# Substitutions in a nanobody against deoxycytidine triphosphate deaminase

The target is deoxycytidine triphosphate deaminase from Burkholderiales.

Target sequence: MILTGCEIEAMRQAGHIVIEPYDARYIEPNSYGFHLGEKLLRLDGDVVDPTISTPTTEIAIPEIGYVLQPGAFYLGHTVERIGGVRVSAELFANHSTAAMGMWVQTSAPLGHVGAVINWTLEICTTQAIRVYPRMRIGKICFWQNFGHIDTYAGRYSGSQSVVASKAFLDPS

Starting nanobody, numbered sequentially along the chain: QVQLVESGGALVQPGGSLRLSCAASGFTVKIRDMRWYRQAPGKEREWVAGMNAVIGSTSYEDSVKGRFTISRDDARNTVYLQMNSLKPEDTAVYYCNVWLRGEYWGQGTQVTVSS

Predicted complex (target, then binder):
């Protein structure tokens, strides 16, 4: 079940969710509004090849803003360190960034109790869009899991390391 | 195909040091958030350390702060866990972890701290 904003705040006060820095102004009915950090990586090159290291360009977002270009792929980060015990989390672009044609996502799937880290954000746009350091860019939802969680079985990432061989997996 | 292979686990005496390695293939380590977990006998797997890809910020579980250091070697596509001042309670299987629209684990490497 999705946590309400009140429950996110209660679990944070109890130490079960970490949001650092935290500001109650960014609590929403079913989420917390997070902010874009001041650094980006732009992935370079015409072809991304999984057999070689992906070249990147580091970008410090200036106070006057940095213009994201359509067709480029950027990695950003949250200002906040975010995580929790026994909850799953999902990040989205907030309404205003999505309405401008900015897509914000993470590679972290639902269903795992997580580390407390700054999250890497995957950012692309359909048009040239200016971003600023520390702007509110997205929202994070927390999900309380229902039912038995078999994190060591299943076909995705964990089943082979638990059942037959910890390192032998067929990710599909 | 995504693969994580941990190595460097050993039997050591209390106060000793180890460096664990996680060799990654099928993705680029430097653009992904990388994590270390551990699982002691009879306990749940617990988060130990994490590293943000973009800014390189590191975070640690309280009981290992100041003793453990996560780092990466981008040229070797490898993540490390330097473990110093090891204690018997650090005895566990240590796992490397990444999220790529799914959660991926290595096979684990056994660390035993015993006199």
């Amino acid at each position: 079940m999705i946590l309400t904003g009140c429950e996110i705040e209660a679990m944070r006060q109890a130490g079960h969710i970490v949001i650092e820095p935290y500001d109650a102004r960014y609590i929403e009915p079913n989420s917390y509004g997070f902010h874009l950090g001041e650094k980006l990586l732009r992935l370079d090159g015409d072809v991304v090849d999984p057999t070689i290291s992906t070249p990147t360009t580091e970008i410090a977002i200036p106070e006057i803003g940095y213009v994201l270009q359509p067709g480029a792929f950027y990695l950003g980060h949250t200002v906040e360190r975010i995580g929790g015990v026994r909850v799953s989390a999902e990040l989205f672009a907030n309404h205003s960034t999505a309405a401008m044609g900015m897509w914000v996502q993470t590679s972290a799937p639902l269903g795992h109790v997580g580390a407390v880290i700054n999250w890497t954000l995957e950012i692309c746009t359909t048009q040239a869009i200016r971003v600023y350091p520390r702007m509110r860019i997205g929202k994070i939802c927390f999900w309380q899991n229902f039912g038995h969680i078999d994190t060591y079985a299943g076909r995705y990432s964990g089943s082979q390391s638990v059942v037959a061989s910890k390192a032998f997996l067929d990710p599909s | 195909q995504v693969q994580l292979v941990e190595s460097g686990g050993a039997l050591v005496q209390p106060g000793g040091s180890l460096r664990l390695s996680c060799a990654a293939s099928g993705f680029t380590v430097k653009i992904r958030d990388m994590r270390w977990y551990r699982q002691a006998p009879g306990k749940e797997r617990e988060w130990v350390a994490g590293m943000n890809a973009v800014i390189g910020s590191t975070s640690y579980e309280d009981s290992v702060k100041g003793r453990f250091t996560i780092s990466r070697d981008d040229a070797r596509n490898t993540v490390y866990l330097q473990m110093n001042s090891l204690k018997p309670e650090d005895t566990a299987v240590y796992y490397c972890n990444v999220w790529l629209r799914g959660e991926y684990w290595g096979q684990g490497t056994q660390v035993t701290v015993s006199s």

All structures and binding effects described here come from computer prediction, not laboratory measurement.

## Variant 1

The binder's CDR2 Asn52 hydrogen-bonds to target Asn118 and Thr120, while its CDR3 Trp99 lies against target residues 107–109. Does binding go up, go down or stay flat with asparagine 52 to tyrosine and tryptophan 99 to tyrosine?

Prediction: Down, sharply. No reliable pose emerges. Tyr52 may be too bulky to keep the hydrogen bonds, or Tyr99 may cover less surface.

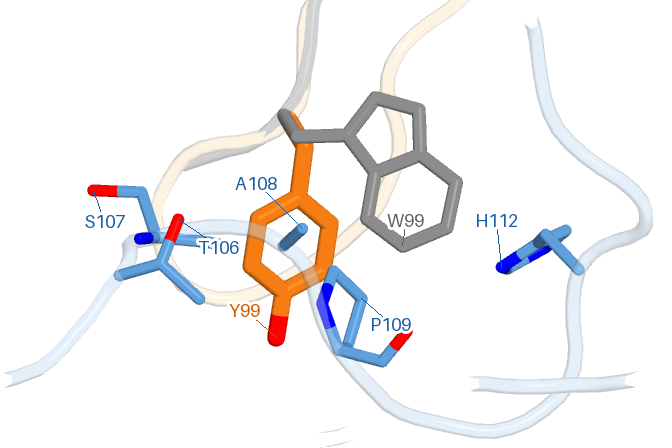
Tryptophan 99 to tyrosine, overlaid on the earlier pose near Ser107 and Pro109, with the old side chain gray, the new orange and target residues blue. In every panel, a dashed line is a polar contact in that particular model; the description keeps to bonds found in a majority of the models.

## Variant 2

In the binder, Lys30 (CDR1) hydrogen-bonds to target Thr56, Val54 (CDR2) nestles against target strand residues 39–41 and 75–77, and Glu103 (CDR3) hydrogen-bonds to target His112. Tighter or looser binding after lysine 30 to leucine, valine 54 to phenylalanine and glutamate 103 to aspartate?

Prediction: Much looser. The complex cannot be modelled confidently. Lost hydrogen bonds or crowding by Phe54 could be responsible.

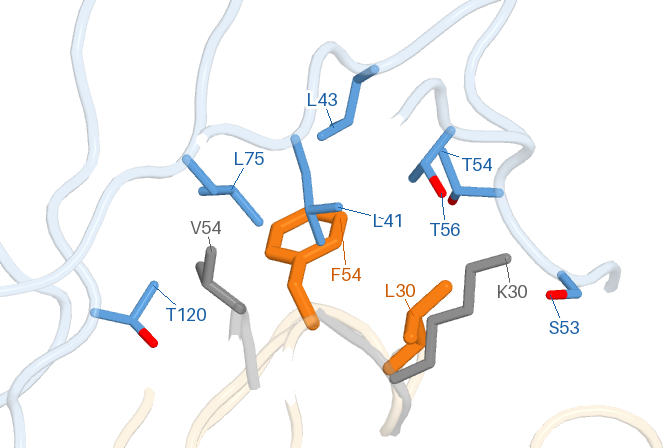
Valine 54 to phenylalanine and lysine 30 to leucine, overlaid on the earlier pose near target Leu41, Thr56 and Leu75.

## Variant 3

In the binder's CDR3, Leu100 has no lasting contact, while Arg101 and Gly102 graze target Gln105 and Tyr156, respectively. Verdict on leucine 100 to isoleucine, arginine 101 to leucine and glycine 102 to isoleucine?

Prediction: Neutral, so the starting design stays. The pose shifts: Ile100 brushes target Ser107, Leu101 forms a backbone-to-backbone hydrogen bond with it, and Trp99 reaches target Gly111. The new greasy side chains apparently find little to grip.

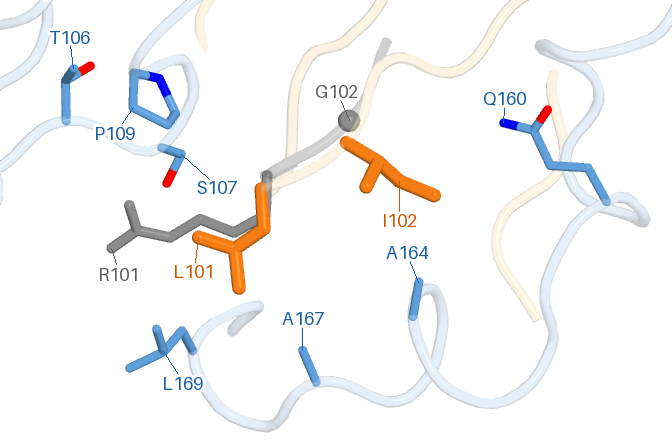
Arginine 101 to leucine and glycine 102 to isoleucine, near target Ser107 and Pro109.

## Variant 4

The binder's Thr28 (CDR1) and Lys30 hydrogen-bond to target Thr54 and Thr56, respectively; its Tyr104 (CDR3) has no lasting contact. Do threonine 28 to leucine, lysine 30 to arginine and tyrosine 104 to valine make the binder less effective?

Prediction: No, more effective, and this becomes the best design so far. In a shifted pose, Leu28 rests on target Thr54, Arg30 lies against target Leu41 and forms a salt bridge with Glu58, and the binder's Ala53 backbone hydrogen-bonds to target Thr120. Val104 makes no steady contact. Added nonpolar packing and arginine's reach may both help.

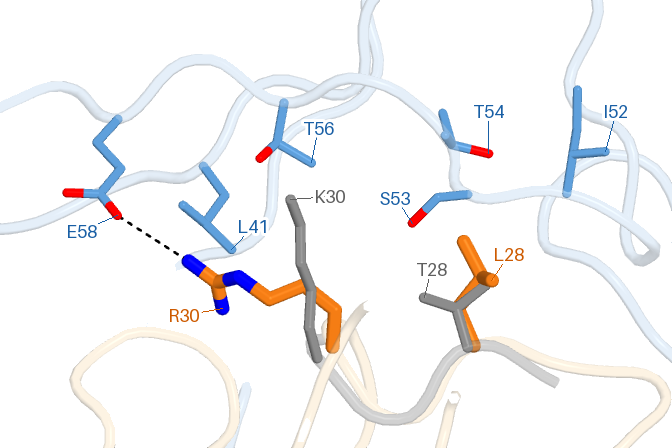
Threonine 28 to leucine and lysine 30 to arginine, beside target Leu41, Thr54 and Glu58.

## Variant 5

In the binder's CDR1, Phe27 has no lasting contact and Ile31 presses against target Leu43 and Leu75. Asn52 bonds to target Asn118 and Thr120. How would phenylalanine 27 to methionine, isoleucine 31 to valine and asparagine 52 to glutamate change the interaction?

Prediction: They would greatly weaken it, leaving no trustworthy pose. Valine may fall short of the leucines, and glutamate cannot donate hydrogen bonds as asparagine does.

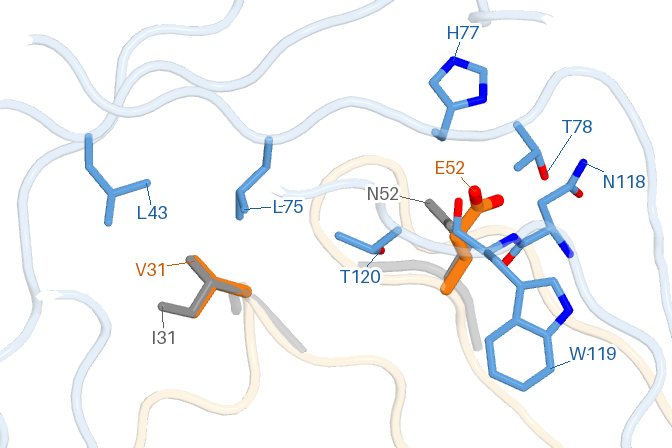
Asparagine 52 to glutamate and isoleucine 31 to valine, overlaid on the earlier pose near target Leu43, Leu75 and Asn118.

## Variant 6

The binder's Gly26 (CDR1) skims target Pro50, and its Arg30 contacts target Leu41 and Glu58. If glycine 26 to methionine and arginine 30 to leucine were made, would binding suffer?

Prediction: Yes, badly, with no dependable pose. Leucine cannot form the salt bridge, and methionine may restrict the loop.

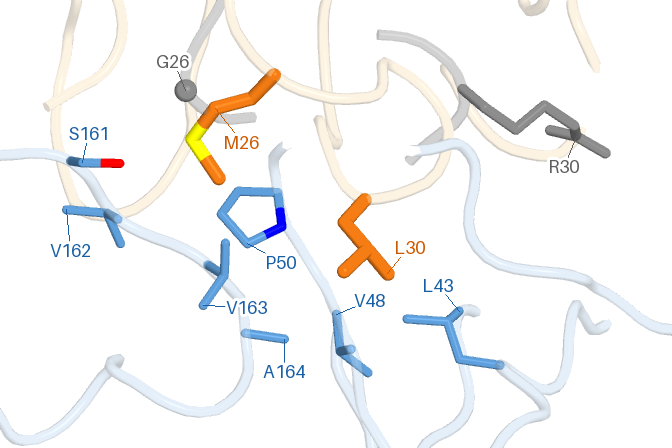
Arginine 30 to leucine and glycine 26 to methionine, overlaid on the earlier pose near target Leu43 and Pro50.

## Variant 7

The binder's CDR1 residues Arg30 and Arg32 form salt bridges with target Glu58 and Glu122, respectively. Up, down or flat: how do arginine 30 to lysine and arginine 32 to lysine affect binding?

Prediction: Far down. The pose becomes uncertain although both charges remain. Lysine's shorter reach might matter, but the starting design carried Lys30, so contacts alone do not explain this.

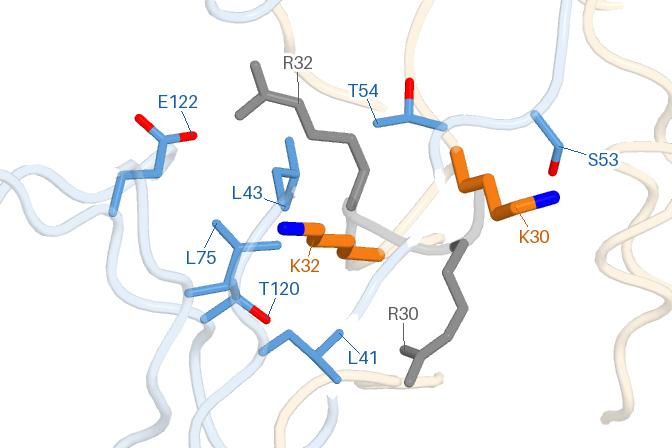
Arginines 30 and 32 to lysine, overlaid on the earlier pose near target Leu41 and Glu122.

## Variant 8

The binder's Ile31 sits against target Leu43 and Leu75, and its Leu100 has no lasting contact. Tighter or looser after isoleucine 31 to leucine and leucine 100 to valine?

Prediction: Tighter, and both substitutions carry forward. Leu31 meets the same leucines, and Val100 makes no steady contact. Leucine's branching may fit this hydrophobic patch better, though the unchanged partners leave the cause open.

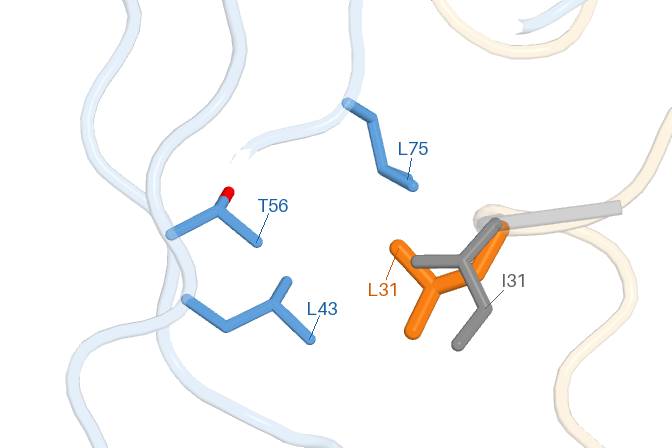
Isoleucine 31 to leucine, beside target Leu43 and Leu75.

## Variant 9

The binder's Arg32 pairs with target Glu122. Its Ser59 (CDR2) hydrogen-bonds to target Arg81 and the Val116 backbone and touches Ile117. Verdict on arginine 32 to lysine and serine 59 to asparagine?

Prediction: Beneficial, making this the best design so far. The pose shifts, Lys32 keeps the salt bridge, and Asn59 retains only the Val116 bond. The contacts do not account for the gain, but Lys32 is evidently tolerated here, unlike in variant 7's combination.

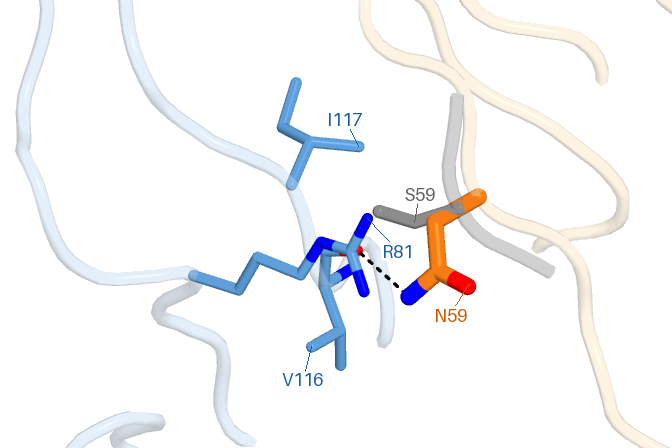
Serine 59 to asparagine, near target Arg81, Val116 and Ile117.

## Variant 10

The binder's Val54 is surrounded by target Lys39, Leu41, residues 75–77 and Thr120, and its Asn59 bonds to the target's Val116 backbone. Do valine 54 to tryptophan and asparagine 59 to aspartate make the binder less effective?

Prediction: Yes, far less, and no credible pose remains. Tryptophan probably overfills the site, and aspartate may be unable to keep the backbone bond.

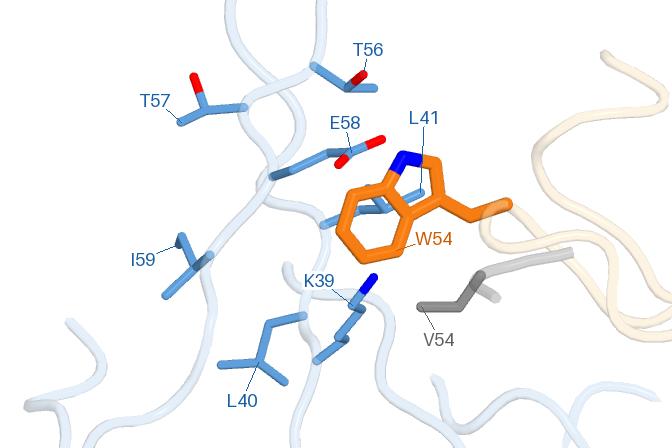
Valine 54 to tryptophan, overlaid on the earlier pose near target Lys39 and Leu41.

## Variant 11

The binder's Leu31 touches target Leu43 and Leu75, and its Ala53 (CDR2) backbone bonds to target Thr120. How would leucine 31 to valine and alanine 53 to isoleucine change the interaction?

Prediction: They would weaken it severely, leaving the pose unresolved. Val31 may again be too short, or Ile53 may push the backbone away from Thr120.

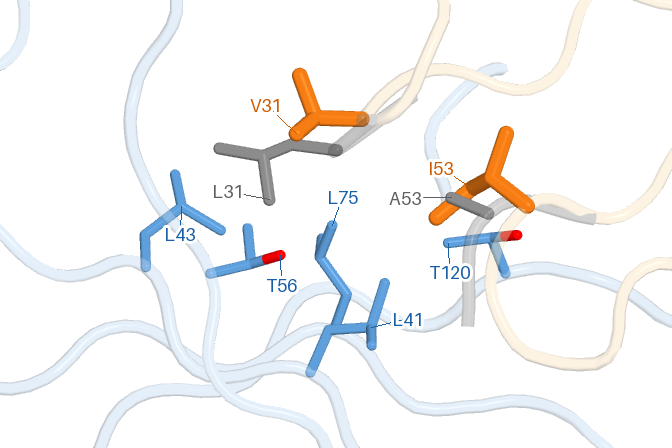
Leucine 31 to valine and alanine 53 to isoleucine, near target Leu43, Leu75 and Thr120.

## Variant 12

The binder's Asp33 (CDR1) hydrogen-bonds to target Ser107 and Thr120 and touches Ile117; its Trp99 covers target residues 107–110. Would binding suffer with aspartate 33 to threonine and tryptophan 99 to tyrosine?

Prediction: Yes, heavily, with no convincing pose. Threonine probably cannot reproduce the carboxylate's bonds. Tyr99 has now appeared in two large losses, though never alone.

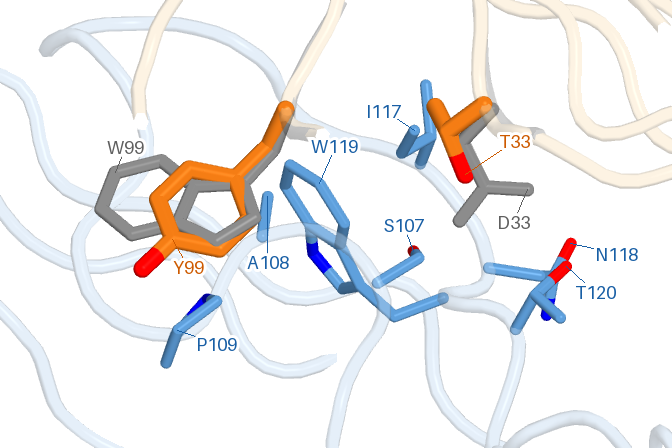
Aspartate 33 to threonine and tryptophan 99 to tyrosine, overlaid on the earlier pose near target Ser107, Pro109 and Thr120.

## Variant 13

The binder's Phe27 and Gly50 (CDR2) only brush target Pro50 and Ile117, respectively. Up, down or flat after phenylalanine 27 to leucine and glycine 50 to asparagine?

Prediction: Steeply down, without a reliable pose. Such faint contacts explain little; Phe27 may support CDR1's shape, or position 50 may lack room for a side chain.

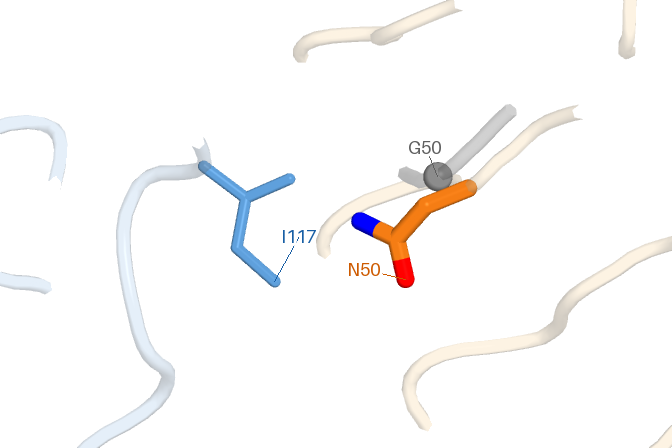
Glycine 50 to asparagine, beside target Ile117.

## Variant 14

The binder's Arg30 now only grazes target Leu41 and Glu58. Its Asp33 bonds to target Ser107 and Thr120, and its Val54 sits against the target's strands. Tighter or looser after arginine 30 to tyrosine, aspartate 33 to phenylalanine and valine 54 to alanine?

Prediction: Far looser, with no settled pose. Phenylalanine cannot make Asp33's hydrogen bonds, and alanine probably leaves a gap.

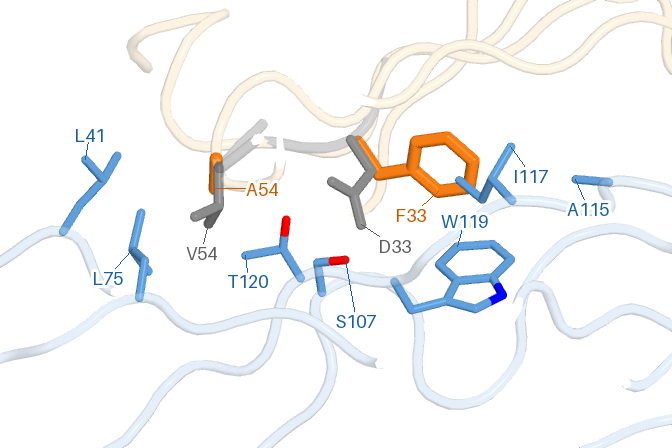
Aspartate 33 to phenylalanine and valine 54 to alanine, overlaid on the earlier pose near target Leu75, Ser107 and Thr120.

## Variant 15

The binder's Gly26 skims target Pro50, and its Leu31 rests on target Leu43 and Leu75. Verdict on glycine 26 to alanine and leucine 31 to tyrosine?

Prediction: Detrimental. Tyr31 keeps both leucines, adds target Thr56 and hydrogen-bonds to the target's Thr54 backbone, while Ala26 has no steady contact. However, the pose shifts and Leu28 loses target Ser53, suggesting that the larger ring displaces the loop.

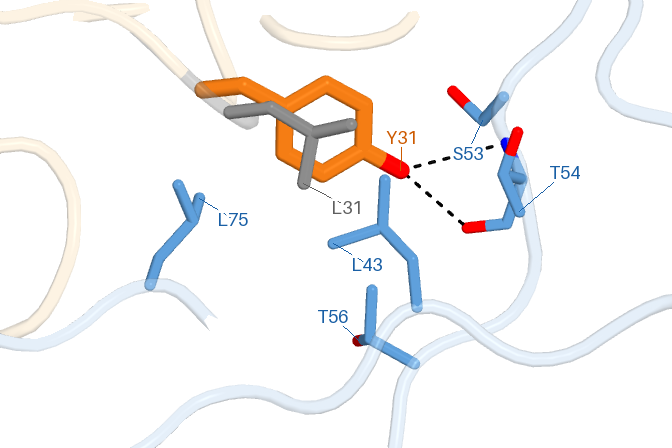
Leucine 31 to tyrosine, among target Leu43, Thr54, Thr56 and Leu75.

## What this target wants from a binder

The best design is variant 9, which also carries the substitutions of variants 4 and 8. It is predicted to bind far better than the start, with a confidently modelled interface.

Final sequence: QVQLVESGGALVQPGGSLRLSCAASGFLVRLKDMRWYRQAPGKEREWVAGMNAVIGSTNYEDSVKGRFTISRDDARNTVYLQMNSLKPEDTAVYYCNVWVRGEVWGQGTQVTVSS

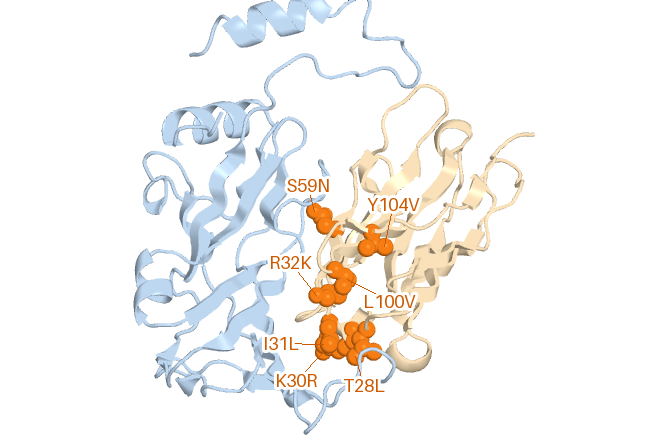
The final complex, with the target pale blue, the binder pale orange and side chains that differ from the start as orange spheres.

Substitutions always came in groups, so individual roles are inferred. The predictions favor medium-sized aliphatic side chains on the binder: Leu28 against the target loop from Pro50 to Thr54, Leu31 on target Leu43 and Leu75, and Val54 and Ile55 near target Lys39 and His77. Aromatic Trp99 covers target residues 107–110, and framework Trp47 covers 114–116.

They also favor compact polar residues at binder positions 33, 52, 57 and 59 (aspartate, asparagine, serine and asparagine), which hydrogen-bond along target residues 116–120. Position 32 suits a positive charge facing target Glu122, and Glu103 bonds to target His112. Arginine is favored at 30, although its final contacts are faint.

The predictions argue against resizing binder residues 31 and 54, replacing Asp33, Asn52 or Trp99, and enlarging Gly26, Gly50 or Ala53. Phe27 also seems worth keeping despite its slight contact, whereas positions 100–102 and 104 appear tolerant.